Biochemist: The target is a bacterial transglycosylase SLT domain-containing protein, with this sequence: MNPLLLTLCTIMPSALPMSKQQTKNVCKYEKLITIESKKNGLEPALLASLIYIESAFKPRVVSKSNACGLTQVIPKYTGGPETGYKKYTCEQLKNPRTSIIVGAKILGYLKRVYAKGNEDNALCMYAAGTICLKNKTLHETLFYVRKVRTVYDTITNDC

The starting minibinder is: SIPRPPGFDPIVYPEHVRRLADHTERELRAMDDHSPLKREILRLLDEIIREVERGGDDDDGGDDPSPEQRRRDAVLTRLVDRLTELLRRFMQ

Computed backbone of the complex, before any changes:
């Protein structure tokens, strides 16, 4: 494989189970994922892995907990420093561009401010919130963190 | 431990704890495992979800938690601590 052709659009469909629509979405959003990840001190593969686990690259998913869009952000919890003090609605977060921008901001903020660069703790807080600060070993037992890490390892280790 | 920005109180975010519980339940139910430990974990997850739902308060993670918010925070913290111990045993 030519390493100069290794993009999210190339790697993710070859390494992971993905439908044709999911593949189309990865390829559509890969540049934005890359740009927003780097703006927020994140590897693009990490944000892409998070999106894969959170929504399967389906832009309009809404969970039972009212987590919305590609990055499954809960609108009620926006408006603080992790979203630049901007509040978002579910409908806004179902917009793919908005979801990627906001999700990258949140994860990057958690990694930098609370997790001191520890990505597992940042993922814990992304999924489960501040309980991860009260329980410092919770991240070791979360299937969410393990699944994101497994996807990340799969798409980065094939390079 | 992890330092906090000024004015941020780390009360539990019920919707995030709900996500934790829902995701954990989904993963466990997908496994071909019928152990008493799995059943105990599933009961604990139900208890966590009920505690989140019993509060009914859509807390925004505000700056000054009420005594009621602190009591729910302590309950959810204790339940998640137990969940961590059971999951650690399960994943061994």
């Amino acid at each position: 494989m030519n390493p100069l052709l290794l993009t999210l659009c190339t790697i993710m469909p070859s390494a992971l189970p993905m439908s044709k629509q999911q593949t189309k979405n990865v390829c559509k959003y890969e540049k934005l994922i890359t740009i927003e990840s780097k703006k927020n001190g994140l590897e693009p593969a990490l944000l892409a892995s998070l999106i894969y686990i959170e929504s399967a690259f389906k832009p309009r998913v809404v969970s039972k907990s009212n987590a919305c869009g590609l990055t499954q952000v809960i609108p009620k919890y926006t408006g603080g420093p992790e979203t630049g003090y901007k509040k978002y609605t579910c409908e806004q977060l179902k917009n793919p561009r908005t979801s990627i921008i906001v999700g990258a901001k949140i994860l990057g903020y958690l990694k930098r401010v609370y997790a001191k660069g520890n990505e597992d703790n940042a993922l814990c807080m992304y999924a489960a919130g501040t309980i991860c600060l009260k329980n410092k070993t919770l991240h070791e037992t979360l299937f969410y963190v393990r699944k994101v890490r497994t996807v990340y390892d799969t798409i980065t280790n094939d390079c | 431990s992890i330092p906090r920005p000024p004015g941020f109180d780390p009360i539990v975010y019920p919707e995030h704890v709900r996500r934790l519980a829902d995701h954990t339940e989904r993963e466990l139910r997908a496994m071909d495992d019928h152990s008493p430990l799995k059943r105990e974990i599933l009961r604990l997850l139900d208890e966590i979800i009920r505690e989140v739902e019993r509060g009914g308060d859509d807390d925004d993670g505000g700056d000054d938690p009420s005594p009621e918010q602190r009591r729910r925070d302590a309950v959810l913290t204790r339940l998640v601590d137990r969940l961590t111990e059971l999951l650690r045993r399960f994943m061994q």

Where do they meet?

Structural biologist: Every structure and outcome here is computed, not measured in an assay. The binder's first helix runs from the target's Tyr77, past Ala128, to Phe143 and Lys147. The loop before it meets target Thr130, and the third helix covers the target from Ile131 to Arg146.

Biochemist: What is the expected effect of Phe90Ser on binding?

Structural biologist: Essentially none. This third-helix position loses its contact with target Phe143, as do binder Leu87 and Met91. Other residues still cover that ring, which may explain the tolerance. We keep the starting design.

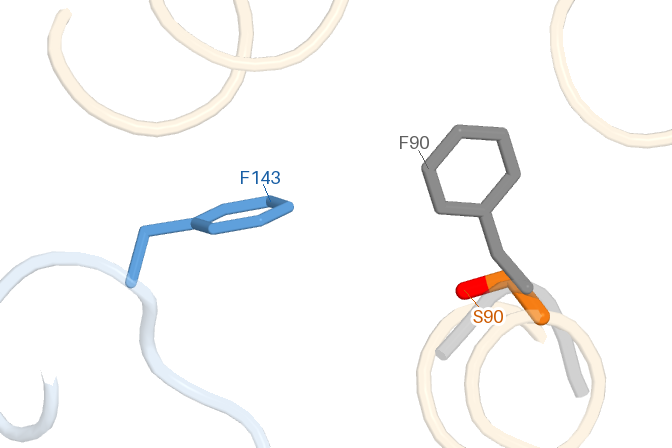
Phe90Ser beside target Phe143, with the old side chain gray, the new one orange and target residues blue. Only one of the repeated predictions is pictured each time, with dashes for its possible hydrogen bonds; the discussion ignores those that don't recur across predictions.

Biochemist: Does His16Tyr make it a weaker binder?

Structural biologist: It is predicted to be stronger. In the first helix, histidine lies against target Ile74, Tyr77, Ala128 and Gly129. Tyrosine keeps those and reaches Ala127, while binder Arg19 gains hydrogen bonds to the target's backbone. The larger ring probably fills this site better. This becomes the working design.

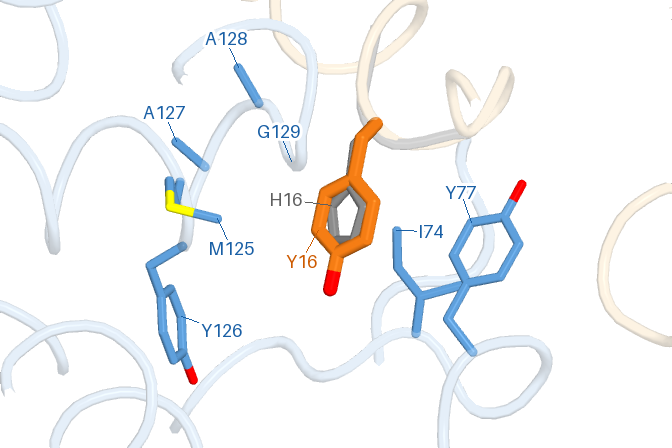
His16Tyr with target Ile74, Tyr77, Ala127, Ala128 and Gly129.

Biochemist: Do Tyr13Gly, Glu15Arg and Tyr16Ser together leave affinity intact?

Structural biologist: No, predicted affinity drops sharply, so we keep none. Gly13 gives up target Thr130 and only grazes Tyr77, Arg15 loses the salt bridge to target Lys76, and Ser16 retains just Ala128. Removing both rings and reversing a charge could each contribute.

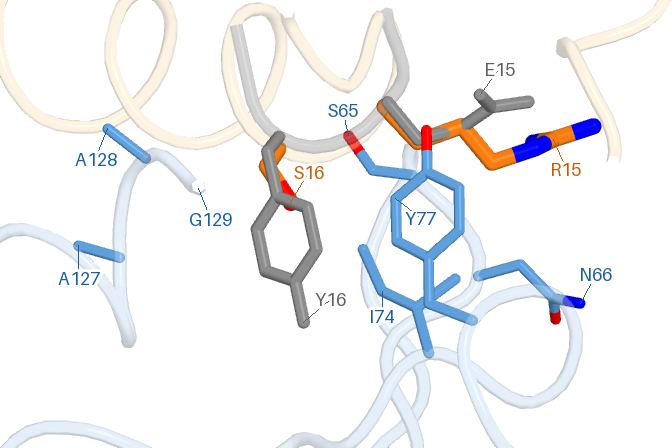
Tyr16Ser and Glu15Arg with target Ile74, Tyr77 and Ala128.

Biochemist: Does Glu27Asp disrupt the association?

Structural biologist: No, modelled association is about the same. The shorter acid, in the first helix, still rests on target Phe143 and pairs with Lys147. We keep glutamate.

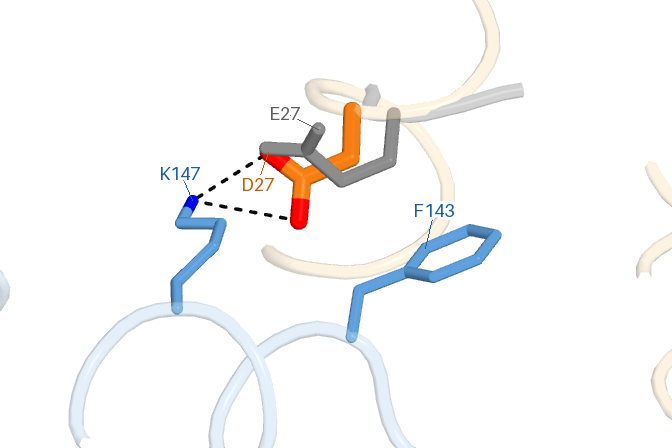
Glu27Asp with target Phe143 and Lys147.

Biochemist: Would Glu27Ile hurt how the binder sticks?

Structural biologist: Yes, it's predicted to hurt, so it is dropped. Isoleucine touches the same target residues but cannot form the salt bridge. A branched hydrocarbon may sit poorly beside Lys147, though the contacts don't establish the cause.

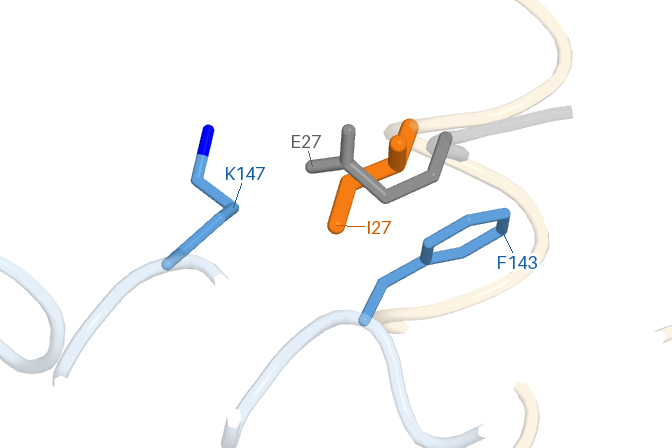
Glu27Ile with target Phe143 and Lys147.

Biochemist: What happens to binding with Tyr13Gln, Arg18Lys and His23Phe?

Structural biologist: It likely goes up, and this becomes the working design. Loop residue Gln13 keeps tyrosine's contacts and adds a hydrogen bond to target Thr130's backbone. In the first helix, Phe23 keeps target Phe143 and Tyr144 and adds Ile53 and Lys147, largely nonpolar surroundings that should suit it. Lys18, like the arginine, hardly reaches the target. This design alone cannot divide the credit.

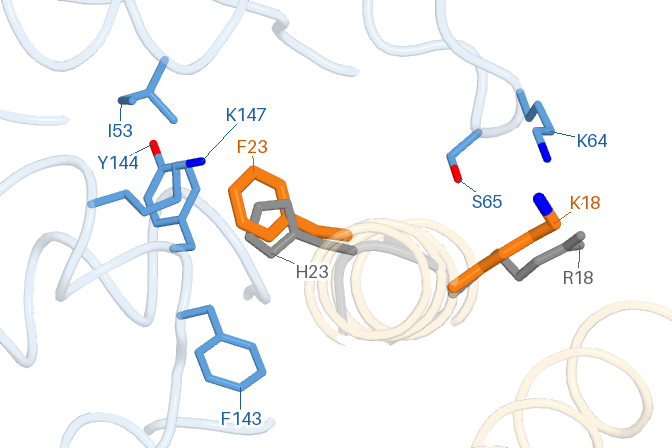
His23Phe and Arg18Lys with target Ile53, Lys64, Ser65, Phe143, Tyr144 and Lys147.

Biochemist: What effect is expected from Gln13Glu?

Structural biologist: Little or none. Glutamate keeps the hydrogen bond to target Thr130's backbone and also bonds to its side chain, without apparent benefit. Glutamine stays.

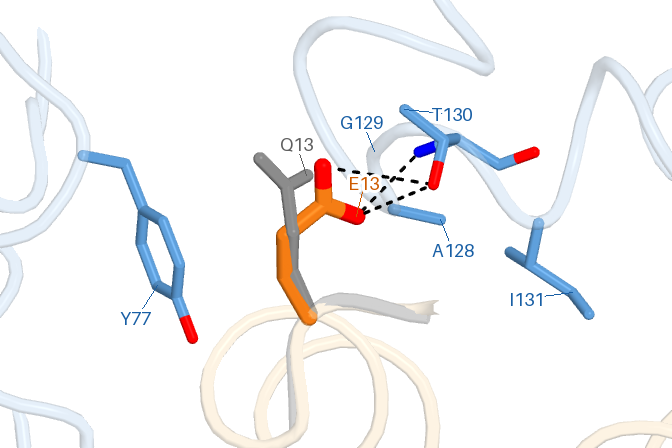
Gln13Glu with target Tyr77 and Thr130.

Biochemist: Is the Gln13Tyr variant a weaker binder?

Structural biologist: Yes, weaker in the prediction. Tyrosine still lies against target Tyr77 and Thr130, but the backbone hydrogen bond disappears. This reversal isolates position 13 and suggests that the bond, which glutamine and glutamate both make, matters. We keep glutamine.

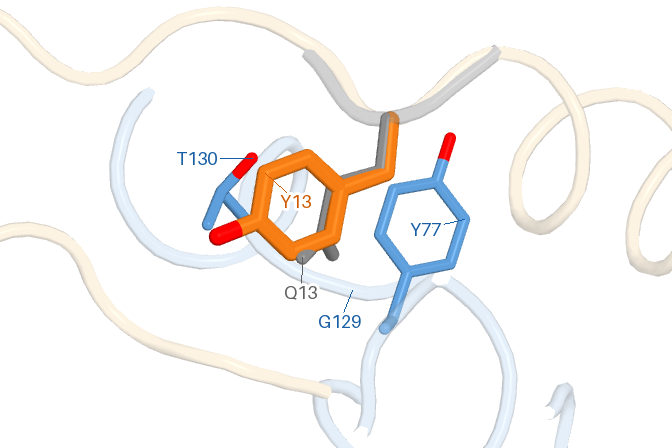
Gln13Tyr with target Tyr77, Gly129 and Thr130.

Biochemist: Does Asp57Leu leave affinity intact?

Structural biologist: Yes, computed affinity holds about level. This loop position goes from brushing target Lys76 to a backbone hydrogen bond with it, which needs no particular side chain. The substitution is not carried forward.

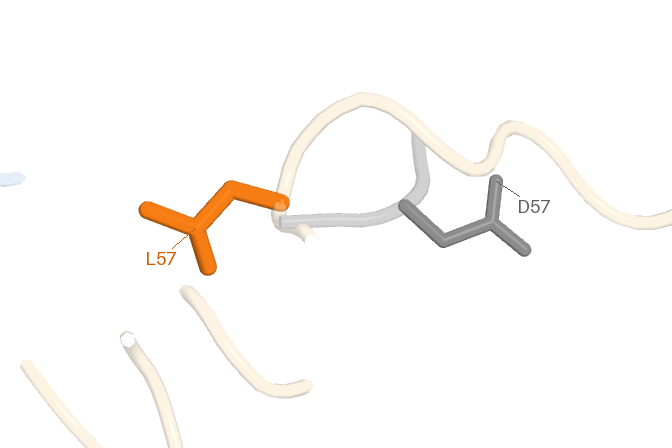
Asp57Leu, with no target residue close enough to be drawn.

Biochemist: Do Glu15Arg, Thr77Ala and Thr84Phe disrupt the association?

Structural biologist: Yes, they are predicted to weaken it, and all are dropped. Arg15 loses the salt bridge to target Lys76, though it bonds to Ser65's backbone. In the third helix, Ala77 lets go of target Ile131 and Lys134, while Phe84 trades a hydrogen bond to target Asn135 for nonpolar contact with Ile131, Leu138 and Leu142. Any of these could be responsible.

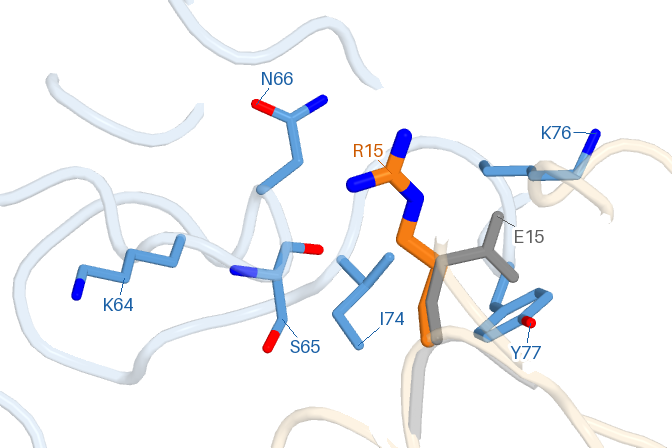
Glu15Arg with target Ser65, Ile74, Lys76 and Tyr77.

Biochemist: Would Glu27Ala hurt?

Structural biologist: No, likely no real effect. Alanine keeps target Phe143 but loses Lys147 altogether, so the salt bridge looks dispensable here. Isoleucine's penalty may reflect its shape, although that design lacked binder Phe23, which also touches Lys147. Glutamate stays.

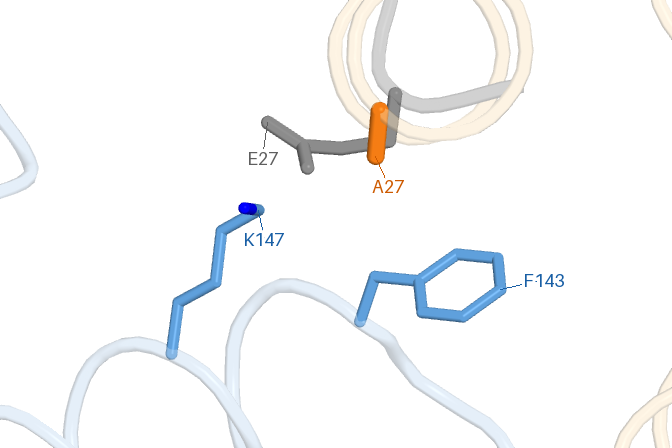
Glu27Ala with target Phe143 and Lys147.

Biochemist: What happens with Val17Phe, Glu27Asp and Thr84Leu?

Structural biologist: Predicted binding falls a long way, so we keep none. First-helix Phe17 meets target Ile131 as valine does, and Asp27 keeps its salt bridge. Leu84 touches target Asn135 and Leu138 but loses the hydrogen bond, and binder Phe23 leaves target Ile53. Since Asp27 alone is tolerated in an earlier design, I suspect crowding at 17 or lost polarity at 84.

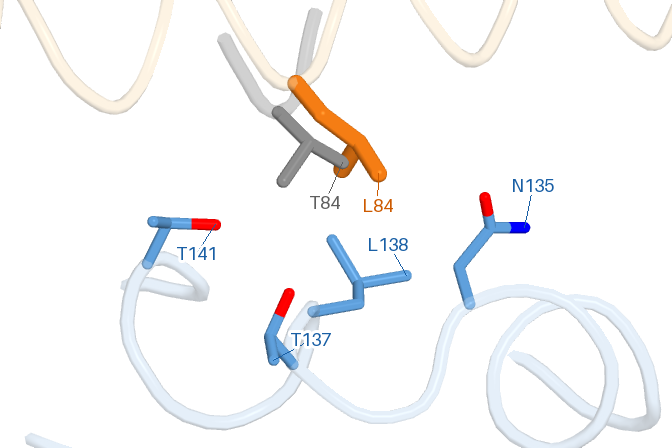
Thr84Leu with target Asn135, Thr137, Leu138 and Thr141.

Biochemist: What is the expected effect of Ile11Arg, Asp59Glu and Thr77Val?

Structural biologist: No real change. Loop position 11 bonds to target Thr130 through its own backbone, so arginine can do likewise. Loop position 59 loses only a marginal contact with target Lys76. Valine, shaped like threonine, preserves the contacts with target Ile131 and Lys134. The working design stands.

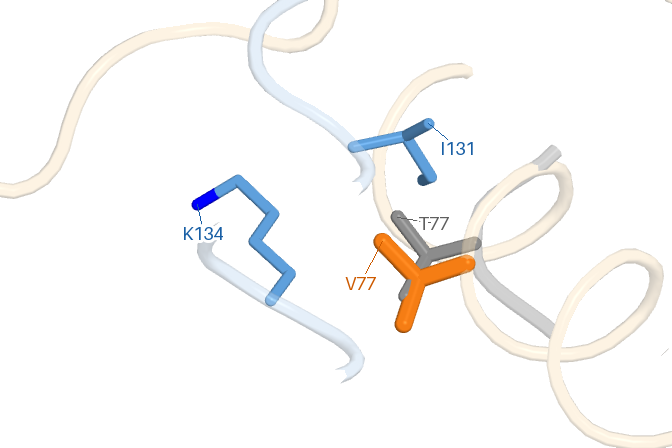
Thr77Val with target Ile131 and Lys134.

Biochemist: Do Arg4Lys, Glu27Ser and Met91Leu make a weaker binder?

Structural biologist: No, a roughly equivalent one by prediction. Position 4 stays at the fringe, near target Tyr114. Ser27 replaces the salt bridge to target Lys147 with a hydrogen bond. Leu91, similarly hydrophobic, covers target Thr141, Phe143 and Arg146 as methionine does. None is carried forward.

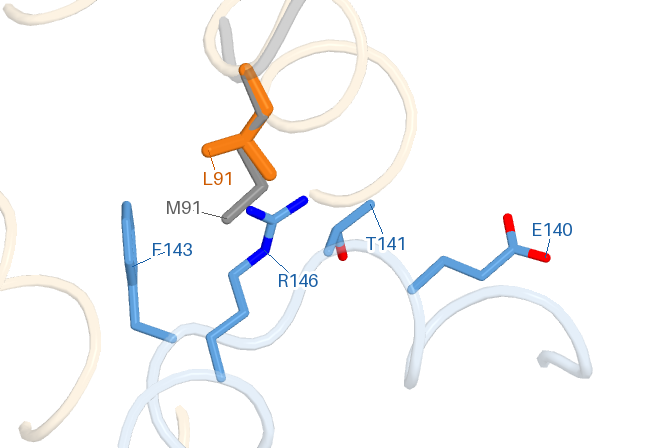
Met91Leu with target Thr141, Phe143 and Arg146.

Biochemist: Is affinity intact with Pro14Leu, Met31Ile and Arg88Ser?

Structural biologist: Yes, modelled affinity is about the same. Leu14 gains a backbone hydrogen bond to target Tyr77, and Ile31 stays on target Phe143. Ser88 loses arginine's bonds to target Thr137 and Glu140, and binder Asp59 takes over from Glu15 in pairing with target Lys76. Gains and losses may cancel, and the working design is unchanged.

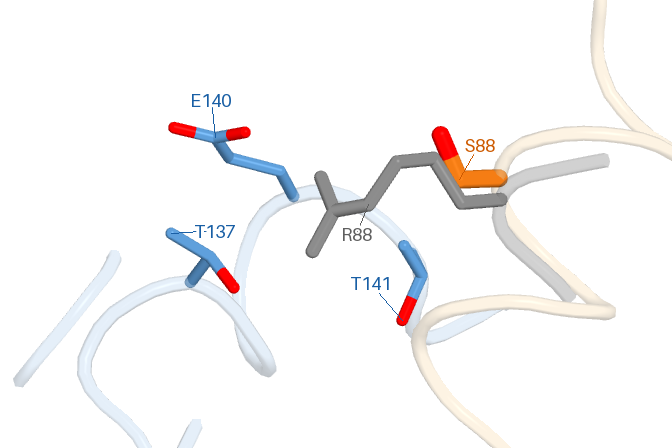
Arg88Ser with target Thr137, Glu140 and Thr141.

Biochemist: Does Lys18Met disrupt the association?

Structural biologist: No, it is expected to be unaffected. Methionine settles against target Ser65, which lysine only skims, but this peripheral contact seems to add little. Lysine stays.

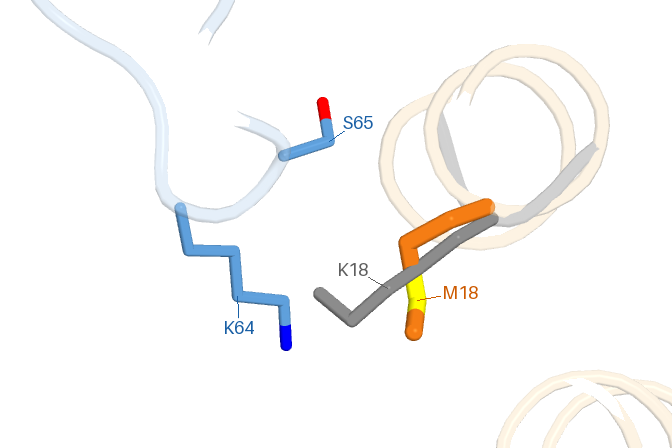
Lys18Met with target Lys64 and Ser65.

Biochemist: Which design is best overall?

Structural biologist: The one carrying Tyr13Gln, His16Tyr, Arg18Lys and His23Phe. It is predicted to bind far better than the start, with a confidently modelled interface. Its sequence is: SIPRPPGFDPIVQPEYVKRLADFTERELRAMDDHSPLKREILRLLDEIIREVERGGDDDDGGDDPSPEQRRRDAVLTRLVDRLTELLRRFMQ

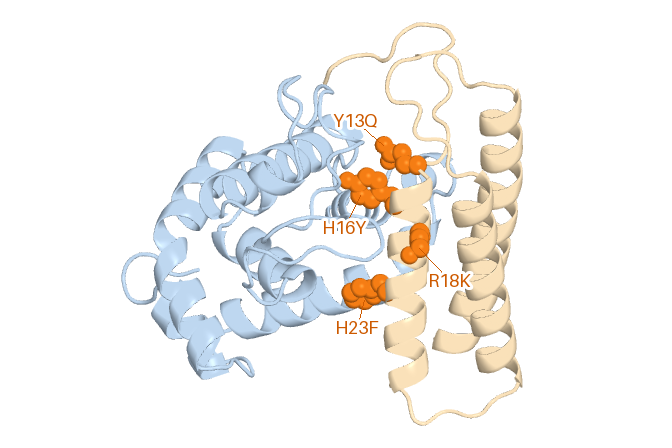
The final complex, with the target pale blue, the binder pale orange and the side chains that differ from the start as orange spheres.

Biochemist: So what does this target want from a binder?

Structural biologist: The predictions most clearly favor tyrosine at binder position 16, against target Ile74, Tyr77 and Ala127 to Gly129, and glutamine or glutamate at 13, bonding to target Thr130's backbone. Phenylalanine at 23 fits beside target Ile53, Phe143 and Tyr144, though its contribution is never isolated. Binder Leu20, Leu28, Val80, Leu87 and Met91 supply further nonpolar contact. Position 27 accepts acidic or small side chains, and 18 and 90 show some freedom.

The predictions disfavor tyrosine at 13 and isoleucine at 27. On evidence from combined substitutions only, they also favor keeping Glu15, Val17 and Thr84, and avoiding arginine at 15 near target Lys76, serine at 16, extra bulk at 17 and large hydrophobic residues at 84 beside target Asn135.